Client: The target is a DUF4440 domain-containing protein from Streptomyces.

Target sequence: MTHSPTLPPAATPGEAPTVELAEAAWLEAMTAGPDPMRPLLHPECVVVHSPVGRIDGVDAFLEHTARMGRITEIEAFDVTVQRFDGVAIVSCLQEMHIVYIPDATPFVVQAAVTRVWVPDGDGWLLAHMQLARRQPPG

Starting binder sequence: MKKKKLKGTKEFPVYRKIGNETYLVVITITRTDKGLTFKVKIDEDPDDDDDGKYTSDDFYYLVYLFLKRQ

In silico complex, binder last:
């Protein structure tokens, strides 16, 4: 078992030194769009989409997000982090506010989300994400 | 039954380009009884001259320091 010192983050989002910082960087990148998202994604990342049952690699996922409306607000709550050797698994509830047409009321997507992060150099890359749309009460 | 931890909220305002425009993005991290909550919201008032806003370089370092503290 090797011990590596944790260094303060450089200002490079794809090299976040902790999974919690990687999570913050990921959520910020989702509001910014596909170009800022790409450096956070492992080249072999897989995204599983619950509404339509798609399983996407990086290029297909980013093409999908480029066609989504603009995400103006995203919240991740009830966050649990499981840490194992070589992998961290984040589970959370998530709300995404998406605007497809300027001046329109945001469409809200609520999901239970799993994100799997793997180490890469001094940082973490997203290797897997699965969304399960949730039906809120009432 | 939960392990007691300090609750608290910290906001991290960051200037960022979205498309061809610069926006203020506010990242909020809250420690609650159920763990951490992360929120990212685009501030709709982008021409503000607020002092103390962070660049992306400073932002991740400050978030790291906040997350490391107990």
């Amino acid at each position: 078992m090797t011990h590596s010192p944790t260094l303060p983050p450089a200002a490079t989002p794809g090299e976040a030194p902790t999974v919690e910082l990687a999570e913050a960087a990921w959520l910020e990148a989702m509001t910014a769009g596909p170009d800022p998202m790409r450096p956070l994604l492992h080249p072999e990342c897989v995204v599983v989409h619950s509404p339509v049952g798609r399983i996407d690699g990086v290029d297909a996922f980013l093409e999908h997000t480029a066609r989504m409306g603009r995400i103006t607000e995203i919240e991740a709550f009830d966050v649990t982090v499981q840490r194992f050797d070589g992998v961290a698994i984040v589970s959370c509830l998530q709300e995404m506010h998406i605007v497809y047409i300027p001046d329109a009321t945001p469409f809200v997507v609520q999901a239970a989300v799993t994100r799997v992060w793997v180490p890469d150099g001094d940082g973490w890359l997203l290797a897997h994400m699965q969304l399960a749309r949730r039906q809120p009460p009432g | 039954m939960k392990k007691k931890k300090l609750k608290g909220t910290k906001e991290f305002p960051v200037y960022r380009k979205i498309g061809n425009e610069t926006y203020l993005v506010v990242i909020t991290i809250t420690r609650t009884d159920k763990g951490l909550t992360f929120k990212v919201k685009i501030d709709e008032d982008p021409d503000d001259d607020d002092d103390g806003k962070y660049t992306s370089d400073d932002f991740y370092y400050l978030v790291y320091l906040f997350l490391k503290r107990q």

Consultant: All structures and binding effects here are computed, not measured.

Client: Good or bad for predicted binding: K to Y at position 34?

Consultant: Bad. The mutation trades a positive charge for an aromatic ring in a binder loop. Neither version settles into a reliable position on the target, so no contact explains the drop.

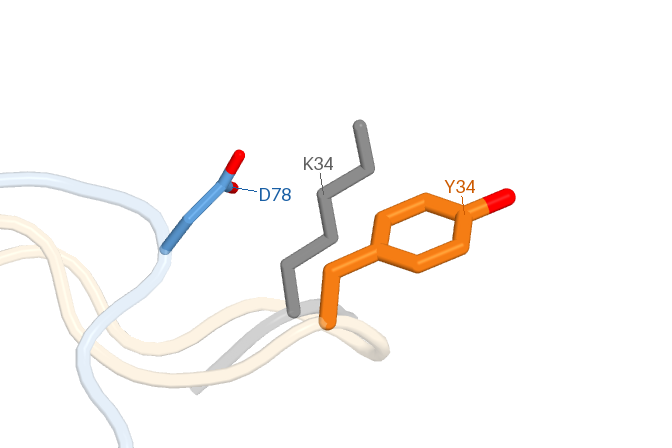
K to Y at position 34 near target D78, with the old side chain gray, the new one orange and target residues blue. Only one of the repeated predictions is pictured each time, with dashes for its possible hydrogen bonds; a bond that most other predictions lack is treated as absent in the text.

Client: Does predicted affinity improve with R to F at position 16, K to R at position 41 and Y to L at position 64 together?

Consultant: No, it drops. These mutations alter the binder's first strand, third strand and helix. Docking remains uncertain, and none can be blamed individually.

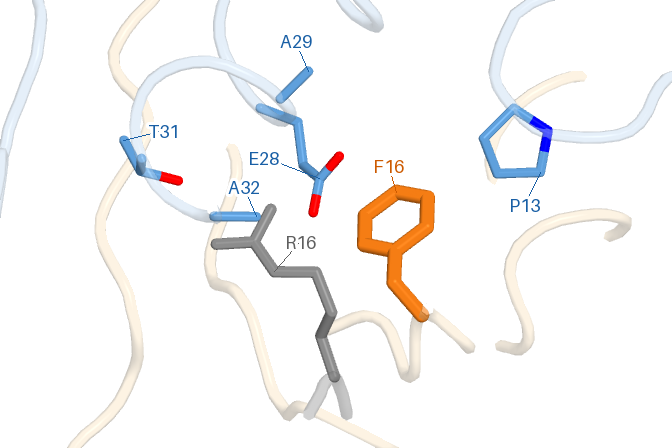
R to F at position 16, with target E28, T31 and A32.

Client: What does L to M at position 67 do to computed affinity?

Consultant: It reduces it. Methionine keeps this helix position hydrophobic but is more flexible than leucine. With no trustworthy complex for either, the cause is unclear.

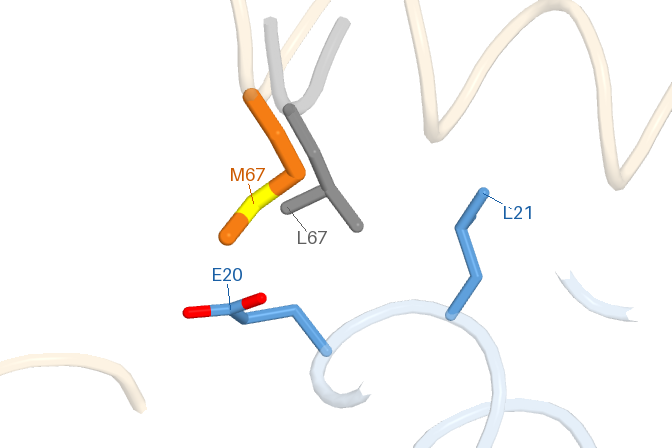
L to M at position 67, with target E20 and L21.

Client: Does I in place of Y at position 64 leave the target bound more firmly in the prediction?

Consultant: No, less firmly. The binder's helix loses a broad ring and gains a β-branched residue, which helices generally tolerate less well. That may matter, but the binding arrangement is still unresolved.

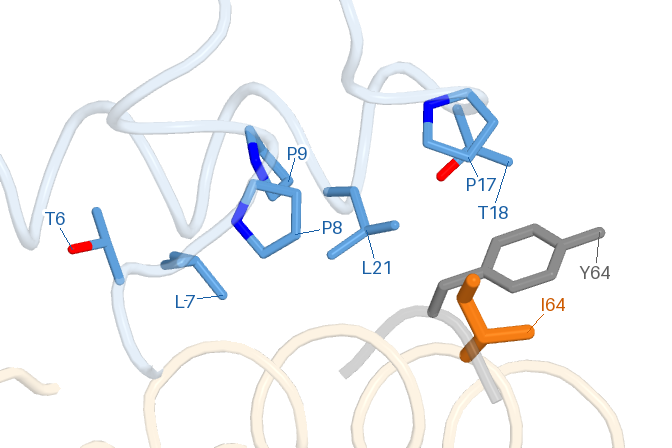
Y to I at position 64, with target P8, P17 and L21 among the neighbors.

Client: Classify the variant with F to H at position 38: predicted to be affinity-enhancing, affinity-reducing or neutral?

Consultant: Affinity-reducing. Histidine puts a smaller, more polar ring on the binder's third strand. Losing hydrophobic surface could be the cost, though neither version docks convincingly. The starting design remains the parent sequence.

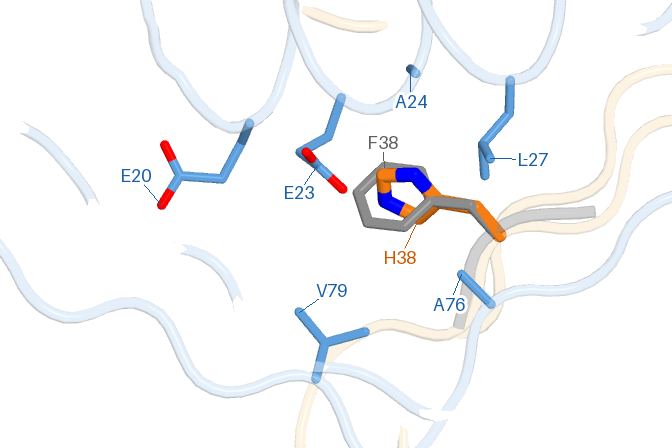
F to H at position 38, with target residues including A24, L27 and V79.

Client: With V to M at position 14, would you expect a stronger or weaker binder?

Consultant: Stronger, and a credible complex now emerges. M14, on the binder's first strand, rests against target E28. Its longer side chain may reach the glutamate's carbon stem more easily than valine can, though one contact hardly explains the whole change. This variant becomes the parent sequence.

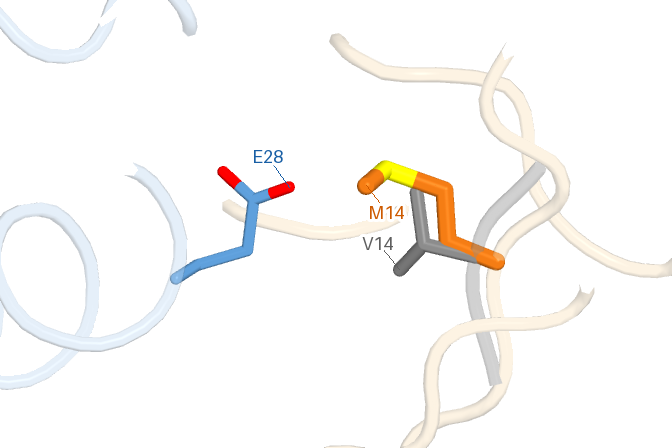
V to M at position 14, with target E28.

Client: Is F to Y at position 38 good or bad for predicted binding?

Consultant: Neither. Binder F38 already lies against target A24 and L27, and its backbone hydrogen-bonds to that of target A76. Tyrosine keeps all this, adds a hydrogen bond to the backbone of target E20, and touches target E23 and V79. The cost of stripping water from its hydroxyl may offset those gains. The parent sequence keeps F38.

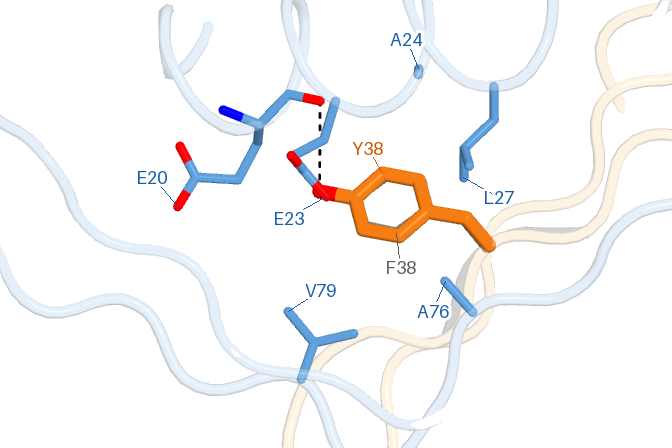
F to Y at position 38, with target E20, E23, A24, L27, A76 and V79.

Client: Tell me whether predicted affinity improves with L to A at position 36, K to R at position 39 and D to E at position 57.

Consultant: No, it drops. In the parent sequence, L36 grazes target E20 and V79, K39 forms a salt bridge with target E73 and touches E75, and D57 meets target A11. The variant no longer docks reliably. Two mutations preserve charge and one removes hydrophobic bulk, but their effects cannot be separated here.

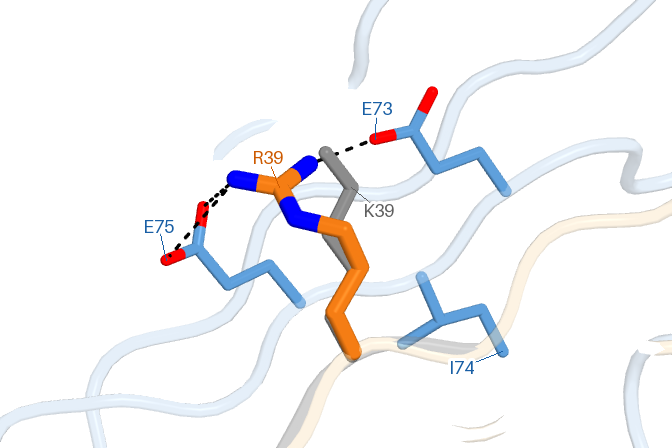
K to R at position 39, with target E73, I74 and E75.

Client: What does L to Q at position 36 do to modelled affinity?

Consultant: It reduces it sharply, and the complex becomes uncertain. Binder L36 only brushes target E20 and V79, too little to explain such a loss. Perhaps leucine supports the binder's own fold at the start of the third strand, in a way that polar glutamine cannot.

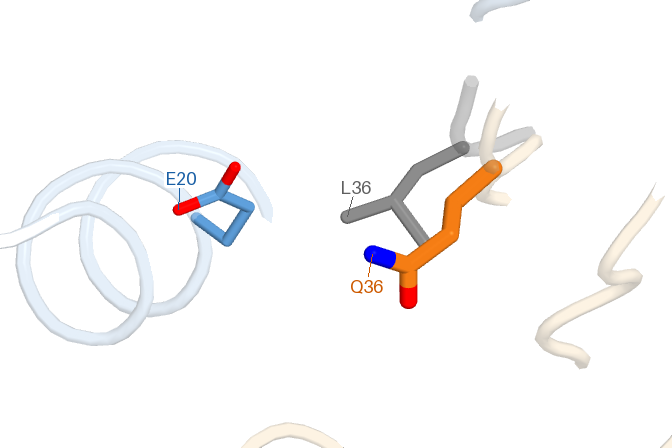
L to Q at position 36, with target E20.

Client: Is the target predicted to be held more firmly with L to V at position 36, Y to L at position 60 and Y to W at position 64?

Consultant: No, far less firmly, with no dependable docking. In the parent sequence's helix, Y60 lies on target L21 and A25 and hydrogen-bonds to target E28, while Y64 covers target P17 and L21. Leucine cannot make that hydrogen bond, tryptophan needs more room, and valine shortens the side chain at 36. Any of these could contribute.

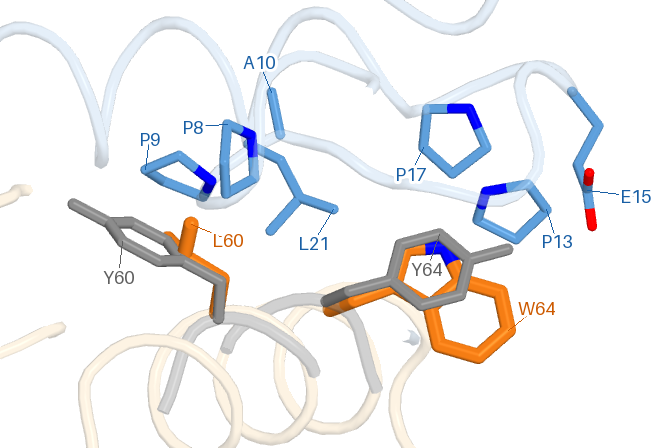
Y to W at position 64 and Y to L at position 60, with target residues including P8, P17 and L21.

Client: How would you classify the predicted effect on affinity of V to G at position 40?

Consultant: Strongly affinity-reducing. Binder V40 nestles among target L27, E28, T31 and I74, and its backbone pairs with that of I74. With glycine, no reliable complex remains. Removing the side chain probably leaves a cavity and loosens the strand that makes this pairing.

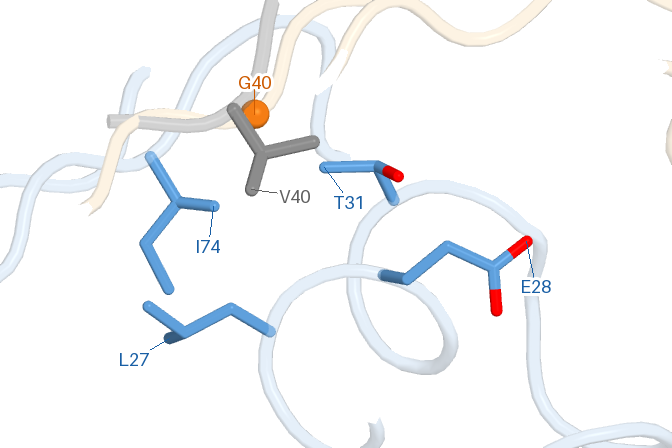
V to G at position 40, with target L27, E28, T31 and I74.

Client: Would Y to R at position 64 give a stronger or weaker binder in the prediction?

Consultant: Weaker, and the docking becomes doubtful. Binder Y64 sits on target P17 and L21, a nonpolar patch that offers arginine no charge partner. Since isoleucine also fared worse, tyrosine's shape may matter as well as its hydrophobicity.

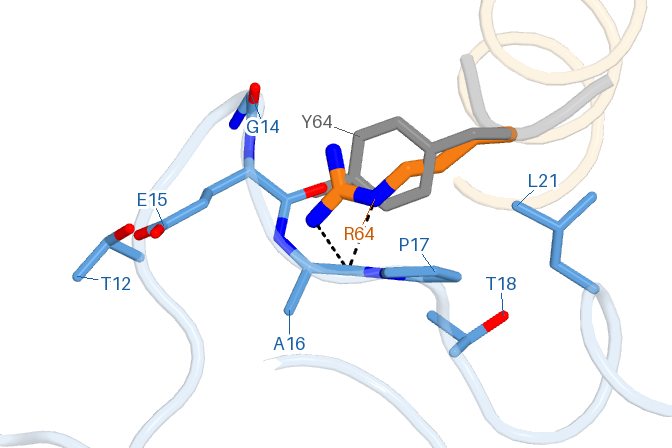
Y to R at position 64, with target residues including E15, P17 and L21.

Client: Good or bad for computed binding: F to Y at position 38, I to L at position 42 and V to I at position 63?

Consultant: Good. Binder Y38 again adds its hydrogen bond to the target's E20 backbone. Binder L42 keeps isoleucine's contacts with target T31 and T72, including the backbone pairing with T72, and also reaches target R70. Binder I63 touches target L21, as valine does. The gain comes despite binder R16 losing hydrogen bonds to target E28 and T31.

Tyrosine alone was neutral, so the benefit presumably involves the other mutations or the combination. All three enter the parent sequence.

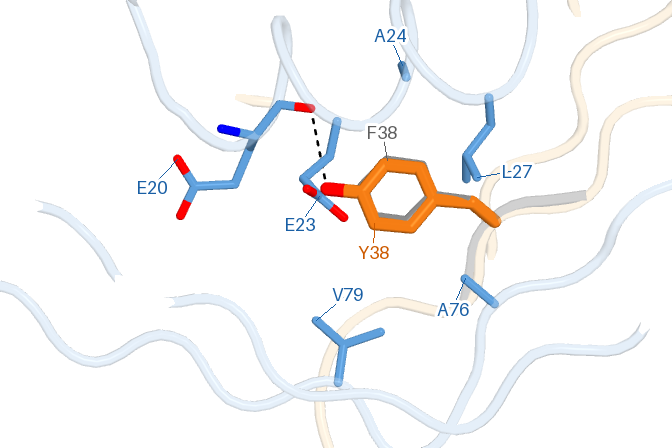
F to Y at position 38, with target E20, E23, A24, L27, A76 and V79.

Client: Does T to R at position 37 improve predicted affinity?

Consultant: Yes, it improves. Binder T37, on the third strand, touches target E75 and F77. Arginine keeps the F77 contact and forms a salt bridge with E75, so its length and charge seem well matched to this acidic strand. Nearby, binder L36 now rests on target E20, and binder Y38 on target A76. The mutation is carried forward.

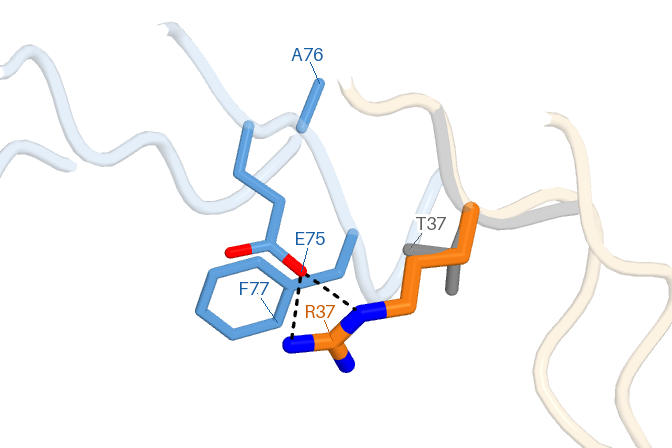
T to R at position 37, with target E75, A76 and F77.

Client: What does Y to N at position 54 do to predicted affinity?

Consultant: It leaves it essentially alone. Neither residue makes a lasting contact with the target from this binder loop, which probably explains the tolerance. The parent sequence keeps Y54.

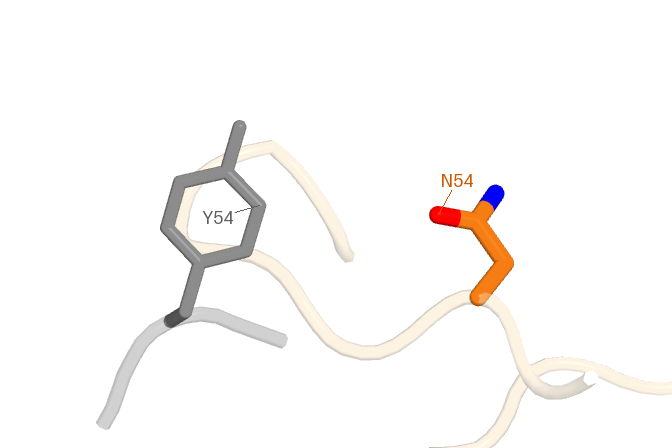
Y to N at position 54, with the old binder laid onto the new pose and no target residue close enough to draw.

Client: Does Y to R at position 61 leave the target bound more firmly than the parent sequence does, as modelled?

Consultant: No, about as firmly. Y61, on the binder's helix, touches target P8, whereas arginine finds no steady partner. Binder K41 also loses its contact with target E73. Both contacts appear dispensable, and the mutation is not kept.

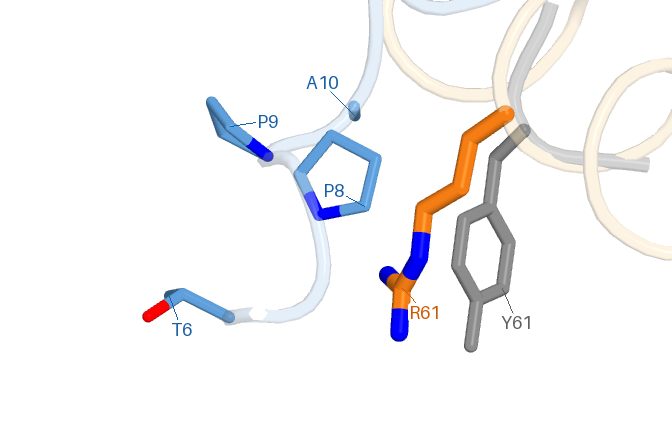
Y to R at position 61, with target T6, P8, P9 and A10.

Client: Classify K to R at position 39, on its own, by its predicted effect on affinity.

Consultant: Affinity-enhancing, and it is kept. Both residues form a salt bridge with target E73, but arginine also lies against target E75, and binder K34 gains a contact with target D78. The broader charged group may suit these neighboring glutamates. This suggests the earlier loss with R39 came from the accompanying mutations at 36 or 57, although the parent sequence has since changed.

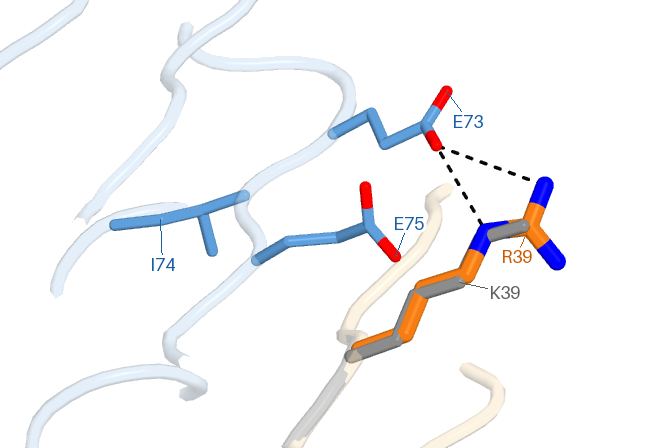
K to R at position 39, with target E73, I74 and E75.

Client: Which design comes out best overall?

Consultant: That variant, which carries M14, R37, Y38, R39, L42 and I63. It is predicted to bind far better than the starting design, with a confidently modelled interface.

Final sequence: MKKKKLKGTKEFPMYRKIGNETYLVVITITRTDKGLRYRVKLDEDPDDDDDGKYTSDDFYYLIYLFLKRQ

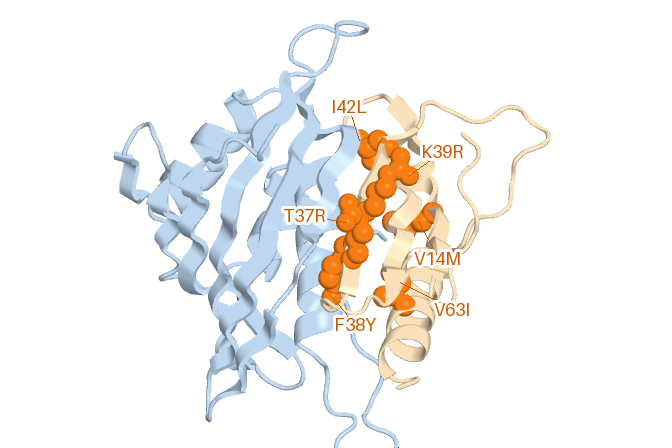
The whole final complex, with the target pale blue, the binder pale orange and side chains that differ from the start as orange spheres.

Client: What does this target want from a binder?

Consultant: The predictions favor a strand that pairs with the target's own, with binder positions 38, 40 and 42 making backbone hydrogen bonds to target A76, I74 and T72. Their side chains should be largely nonpolar and fit against the target helix around A24, L27 and T31: phenylalanine or tyrosine at 38, valine at 40, and leucine at 42, though that last choice was never isolated. On the strand's other face, arginines at 37 and 39 complement target E75 and E73.

The binder's helix covers target L21 with I63, Y64 and L67, while binder Y60 and R16 engage target E28 through a hydrogen bond and a salt bridge. Methionine is favored at 14, although its E28 contact is not evident in the final complex. Positions 54 and 61 appear more tolerant.

The predictions argue against glycine at 40, histidine at 38, methionine at 67 and tyrosine at 34, though the last three were tried only before docking was reliable. They also favor leaving L36 and Y64 intact, since every variant replacing either fared worse.